# A nanobody against a bacterial four helix bundle protein

The target is a four helix bundle protein from bacteria.

Target sequence: MKDFRDLVVWQKSHAFTMEVYRATSRFPDTERYGLTSQLRRSAASIPANIAEGCGRGSDPDLRRFLQMAMGSASESEYHILLAEDLEYIKSDKAERLASGVQEIKRMLATFIAKLAPTNPPKPRA

Starting nanobody, numbered sequentially rather than by an antibody scheme: ELQLVESGGGLVQAGGSLTVSCAASGFTDNMFAMGWSRQAPGKERELVAMIYDDGYIQYADTVEGRFTISRDNAKNTLYLQMNSLKPEDTAMYYCVALQPLPGPLDFWLEDYWGQGTQVTVSG

Backbone model:
Amino acid sequence: MKDFRDLVVWQKSHAFTMEVYRATSRFPDTERYGLTSQLRRSAASIPANIAEGCGRGSDPDLRRFLQMAMGSASESEYHILLAEDLEYIKSDKAERLASGVQEIKRMLATFIAKLAPTNPPKPRA
Amino acid sequence: ELQLVESGGGLVQAGGSLTVSCAASGFTDNMFAMGWSRQAPGKERELVAMIYDDGYIQYADTVEGRFTISRDNAKNTLYLQMNSLKPEDTAMYYCVALQPLPGPLDFWLEDYWGQGTQVTVSG
């Protein structure tokens, strides 16, 4: 089972990406190649990295791509904060977007932990 | 550098209660999540409960309503209160912590695991 479309975390991150595209559609034209582009790119990278990990065919590779998706989720979280602080989105929309990406981060974290080796590398004292 | 030590496991009769603890030491800053995973013989590891840095708590469906996770930040100690225990809860219980550290991809959620503490539910 490696079809990324069957993963709830992918489904939620795709839906989040769609929300980001809608929320950024009214950003000022001066941000077209700035914050608009950066937030859309980081948001779309979340489901893209999940999908690529699923295509690699091994748990270590999948885990690595979930780590990349987590990084993209964290970057999106910052861009949402910035968009709110610049008043490009209202606080209620910013809160909904932030809650959505936080849920995605929790799902990625548990998935990453589930894919850890049964005998994880022992931390040296 | 982060180390996790579980304690409090043991033998308990079905319907009983038990609290397991996890003491964290070393570099304990910037913890994204801490929680409990369990593994019974011949079974896959199951994430039982997680507490996140924003206070969000998540339980596996199999334990919701019976188990309570809590954290004492002053002592860097995580607890799992287990009530209404069943033979199916018999497992090695591992403390797990997830910490964002710089890594090969500039971001890495490093997982740390304790040695585990055995919980055995009889009857």

All structures and outcomes here are computed, so they reflect predictions about the interface rather than measured affinities.

## CDR3 and CDR2 against the target helices

W108S, in the binder's CDR3, has a negative predicted effect. The tryptophan rests against target Q67, and with serine the complex cannot be modelled with confidence. A small side chain probably offers too little surface here, and the starting design remains the parent sequence.

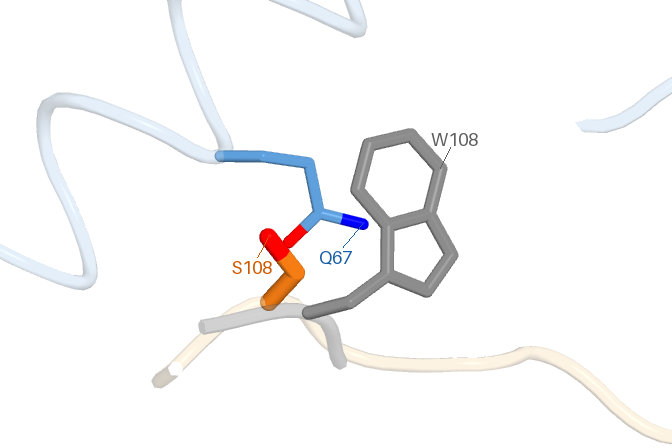
W108S beside target Q67, with the old side chain in gray, the new one in orange and the target in blue. Only one of the repeated predictions is pictured each time, with dashes for its possible hydrogen bonds; the discussion ignores those that don't recur across predictions.

With Y56H/W108H, the modelled interaction gets much stronger. Each histidine keeps its predecessor's partner: H56 in CDR2 lies against target R106, and H108 against target Q67. Elsewhere, binder F32 gains contact with R106, and binder Q58 forms a hydrogen bond to target T110. This variant alone cannot assign credit to either mutation, and both enter the parent sequence.

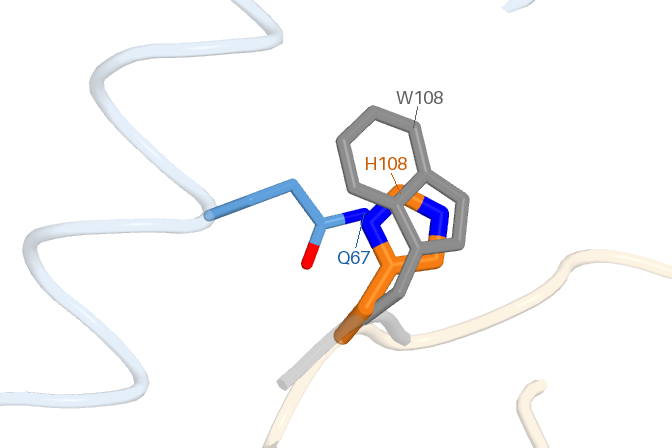
W108H beside target Q67.

Predicted affinity is higher with Y52F, in CDR2. The tyrosine hydrogen-bonds to target T110 and the backbone of target R106, whereas phenylalanine keeps only the packing against R106. Binder F32 also loses its contact with R106. These losses do not explain the gain, though the hydroxyl may cost more to desolvate than its bonds repay. F52 is carried forward.

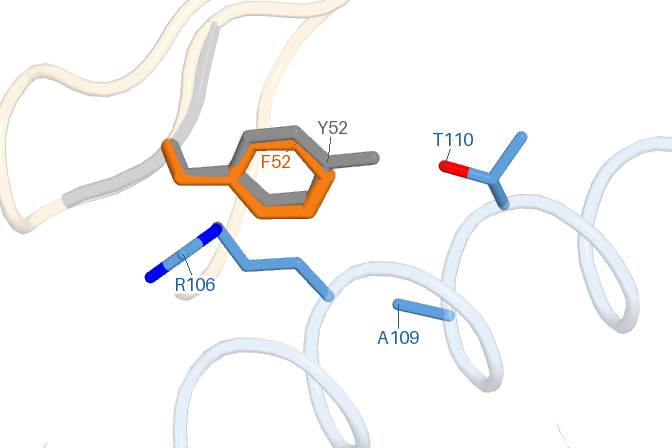
Y52F with target R106, A109 and T110.

H108W restores the tryptophan, and the predicted effect is positive. The larger ring reaches target R64 as well as Q67, although binder F107 loses contact with target S74. An indole plausibly covers these long side chains better than an imidazole does. This also suggests that Y56H drove the earlier paired gain. W108 joins the parent sequence.

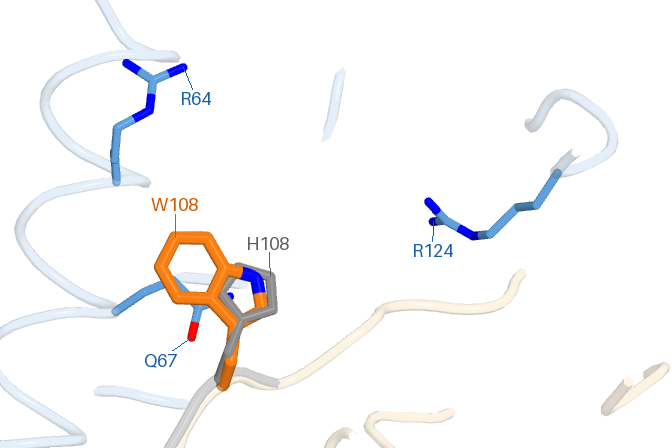
H108W with target R64, Q67 and R124.

## Salt bridges to the target's arginines

D111F, in CDR3, weakens the modelled interaction. The aspartate forms salt bridges with target R63, on a helix, and R124, in a loop. Phenylalanine trades these for nonpolar contact with target A113 and A116, while binder L47, L98 and W113 lose their respective contacts with target T110, A113 and A116. Charge pairing seems more useful here than added bulk, and D111 stays.

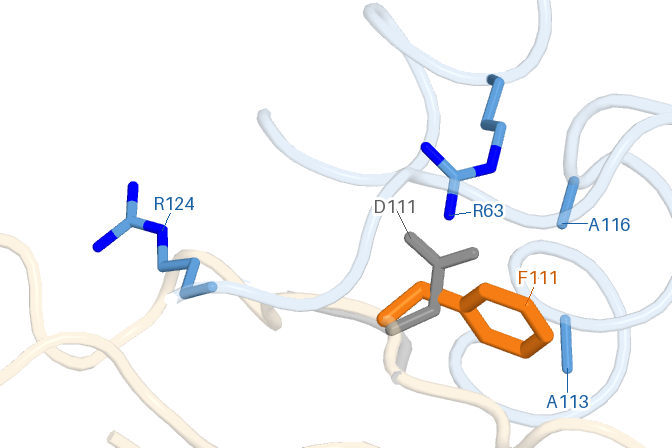
D111F with target R63, A113, A116 and R124.

For D54Y, in CDR2, predicted affinity is lower. The salt bridge to target R106 disappears, and tyrosine finds no lasting partner. Framework residue R45 of the binder also stops packing against target A116. The lost charge pair is the likeliest cause, and the parent sequence keeps D54.

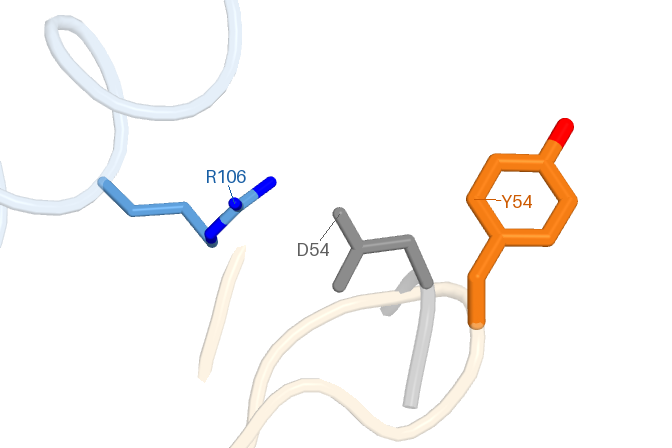
D54Y beside target R106.

The predicted effect of F52Y/D111L is strongly negative. Y52 regains its hydrogen bonds to target T110 and the R106 backbone. L111 touches target A113 and A116 instead of pairing with R63 and R124, and binder W113 loses A116. One mutation reverses a favorable change and the other resembles D111F, so both may contribute. Neither is kept.

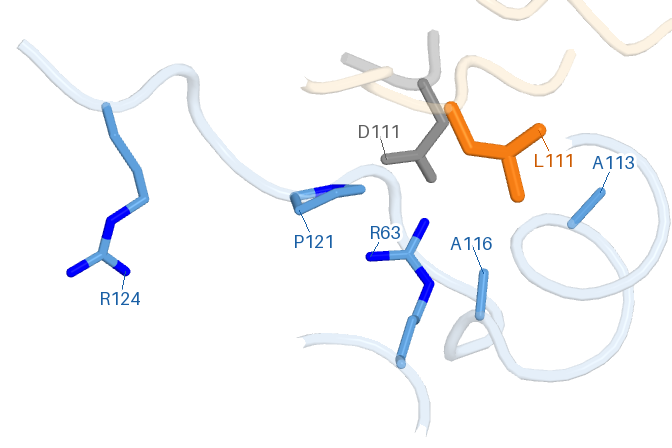
D111L with target R63, A113, A116, P121 and R124.

## Around target R106 and the interface rim

Q58T, in CDR2, leaves predicted affinity about the same. Glutamine hydrogen-bonds to target T110, while the shorter threonine makes no consistent contact. That bond appears to add little, perhaps because water can replace it. The parent sequence retains Q58.

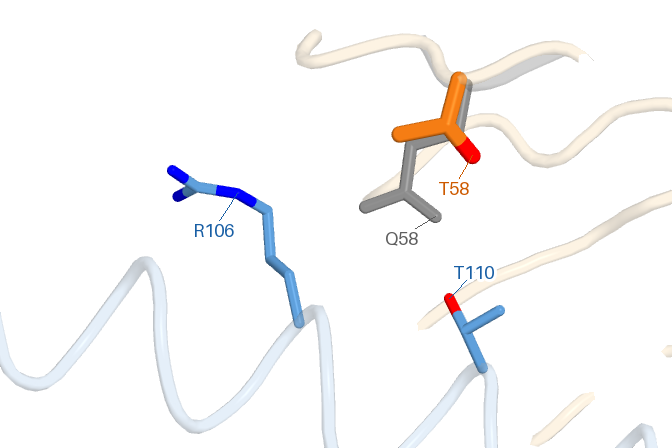
Q58T with target R106 and T110.

The modelled interaction gets weaker with H56Q. In the parent sequence, H56 both lies against target R106 and hydrogen-bonds to it. Glutamine keeps the contact without the bond, and binder R45 loses its packing against target A116. The rigid ring may position an acceptor better than a flexible amide can, and H56 stays.

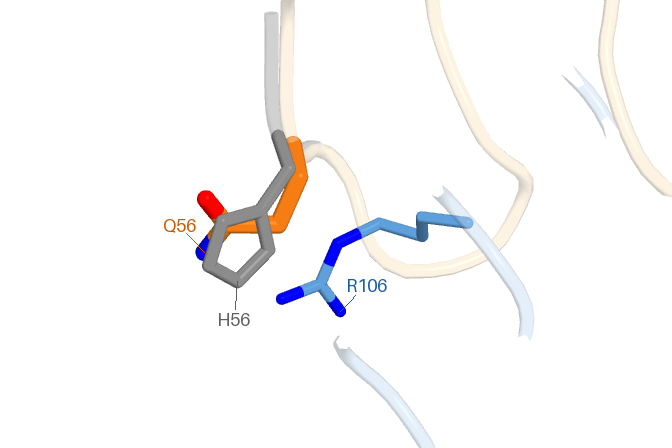
H56Q beside target R106.

D106S, in the binder's CDR3, has an essentially neutral predicted effect. Neither side chain engages the target steadily, which probably explains why this aspartate can be spared when binder D54 and D111 cannot. The mutation is not carried forward.

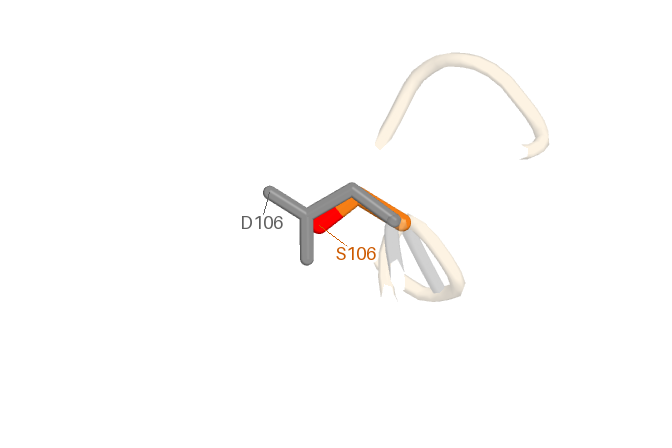
D106S on the binder, with no target residue near enough to draw.

Predicted affinity is much lower with F52D. The aspartate still touches target R106 and adds a salt bridge to it, but binder D54 loses its own bridge to that arginine. The variant thus seems to give up an aromatic surface merely to move a charge pair, and the neighboring carboxylates may repel each other. F52 is retained.

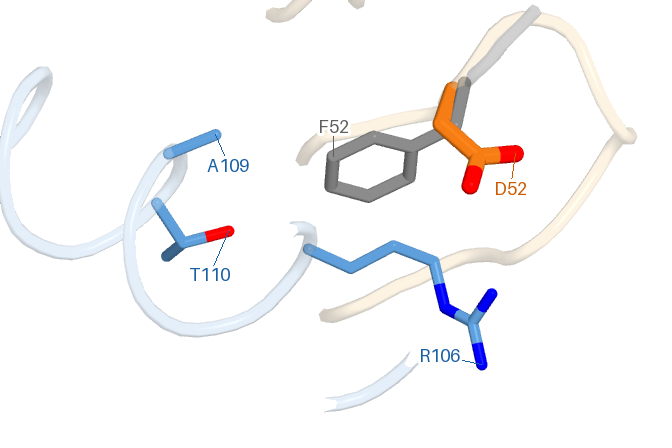
F52D with target R106, A109 and T110.

## The patch at target M70 and A109

L109T, in the binder's CDR3, makes the modelled interaction much weaker. The leucine sits against target M70 and A109, while its backbone hydrogen-bonds to target Q67. Threonine preserves only the backbone bond, probably because it is too short and polar for this patch. The surroundings shift too: binder F32, L47 and F107 gain contacts, but binder R45 loses target A116 and binder L98 loses target A113. The parent sequence is unchanged.

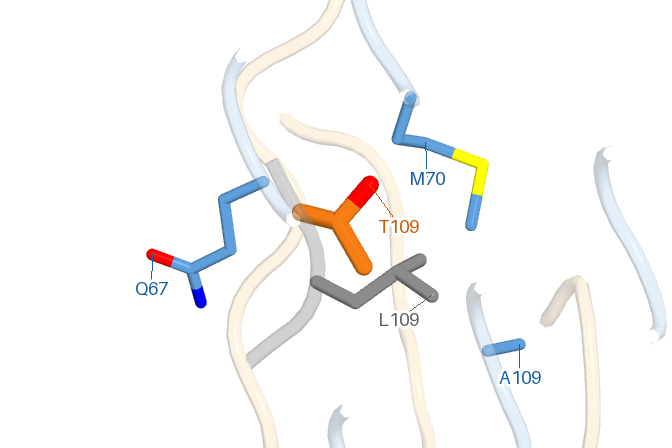
Binder L109T with target Q67, M70 and A109.

F32R/L109F has a large negative predicted effect. In CDR1, F32 covers target K105 and A109, whereas arginine makes no stable contact, possibly because the nearby target surface is also positive. F109 keeps the leucine's partners and its backbone bond. The contacts point toward F32R, but a poor fit of the larger ring at binder position 109 cannot be excluded. Both mutations are dropped.

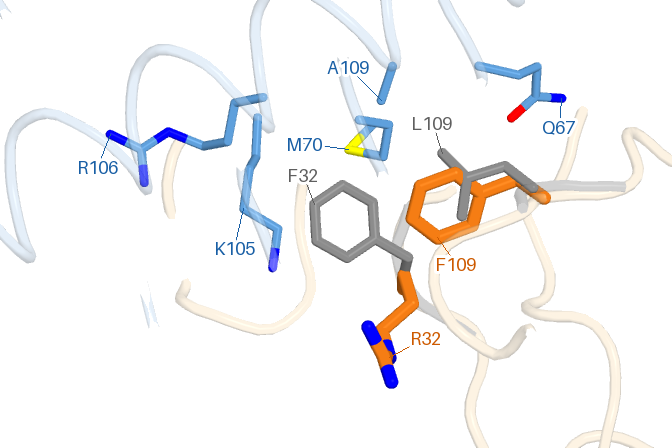
Binder L109F and F32R with target Q67, M70, K105, R106 and A109.

With D54G/L109G, predicted affinity is far lower. The glycines remove the carboxylate that pairs with target R106 and the side chain that meets target M70 and A109, and they may also loosen the loops. No reliable binding geometry emerges, the mutations' effects cannot be separated, and the variant is set aside.

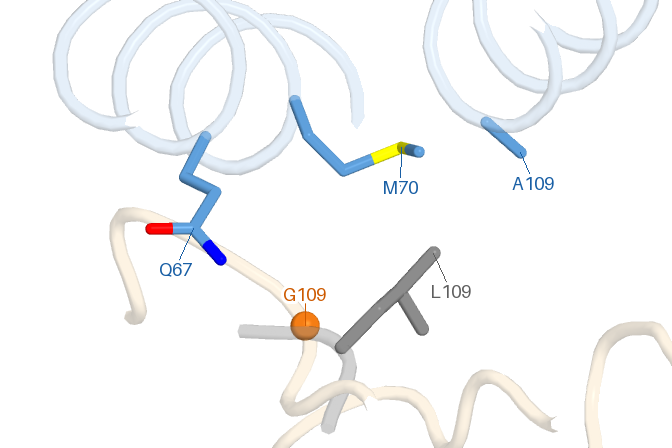
Binder L109G with target Q67, M70 and A109.

The modelled interaction gets far weaker with M50T/L109S, and the nanobody's placement becomes uncertain. M50, in CDR2, only grazes target T110, so the loss of leucine against target M70 and A109 is the more plausible cause, although the pair does not isolate it. Neither mutation is adopted.

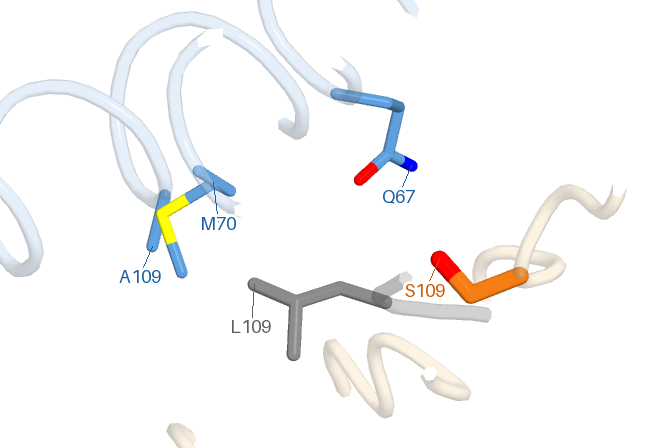
Binder L109S laid onto the parent sequence's pose, with target Q67, M70 and A109.

For L109N alone, the predicted effect is sharply negative. Asparagine is close to leucine in size, yet it yields no dependable model of the complex. Together with L109T, this suggests that target M70 and A109 call for a nonpolar partner. The leucine stays.

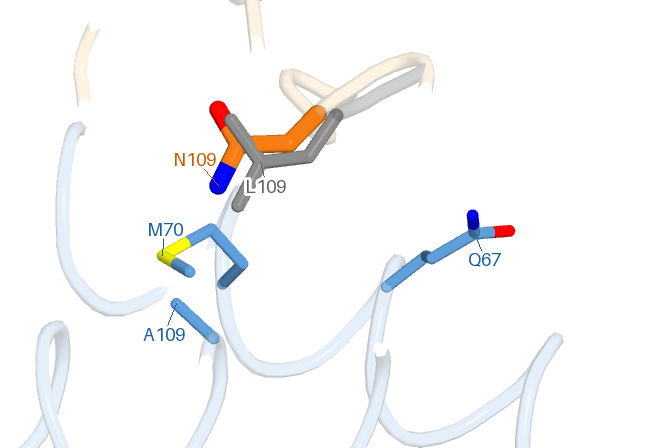
Binder L109N with target Q67, M70 and A109.

## CDR2 beside target R106

H56E gives much lower predicted affinity. Glutamate could in principle pair with target R106, but it makes no persistent contact, so the histidine's packing and hydrogen bond go unreplaced. Binder F52 gains contact with target T110 as binder L47 loses it. Binder F32 also loses target K105, and binder R45 loses its hydrogen bond to the backbone of target P117. As with glutamine, a flexible chain seems a poor substitute for the compact ring, and H56 is kept.

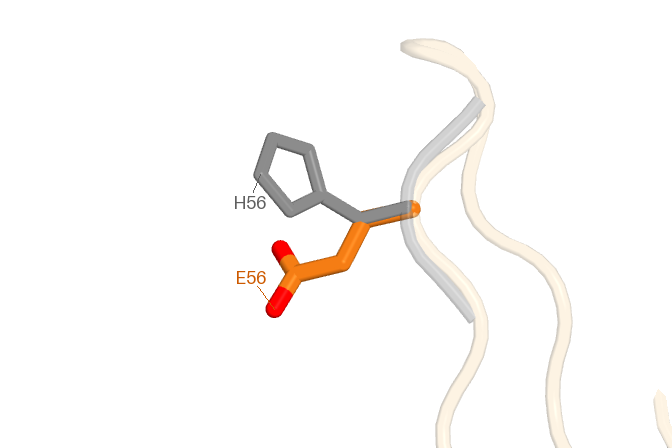
H56E with the old binder laid onto the new pose and no target residue near enough to draw.

## The interface as a whole

The best design in the series carries Y52F/Y56H, and its predicted affinity is much higher than that of the start, with a confidently modelled interface.

Final sequence: ELQLVESGGGLVQAGGSLTVSCAASGFTDNMFAMGWSRQAPGKERELVAMIFDDGHIQYADTVEGRFTISRDNAKNTLYLQMNSLKPEDTAMYYCVALQPLPGPLDFWLEDYWGQGTQVTVSG

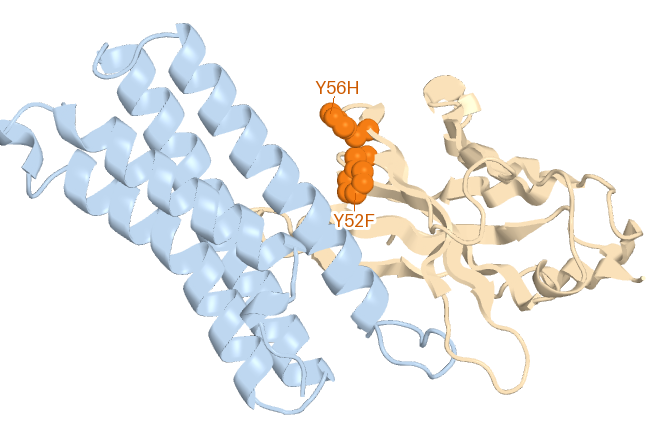
The whole final complex, with the target in pale blue, the binder in pale orange and the side chains that differ from the start as orange spheres.

In the binder's CDR3, the predictions favor leucine at 109 against target M70 and A109, a large aromatic at 108 across target R64 and Q67, and a carboxylate at 111 for target R63 and R124. Around target R106, they favor a division of labor within CDR2: F52 supplies a ring without a hydroxyl, D54 the negative charge, and H56 a compact ring that also hydrogen-bonds.

Binder F32 probably helps by covering target K105 and A109, though it is never changed alone. Binder L98, F107 and E110, along with framework R45, L47 and W113, complete the modelled interface but are untested. Binder positions 58 and 106 tolerate the small polar replacements tried.

The predictions disfavor small or polar side chains at binder positions 108 and 109, hydrophobic or aromatic replacements for the bridging aspartates, and extra acids at 52 or 56. On this arginine-rich surface, they reward negative charge where it adds a salt bridge without displacing a useful ring.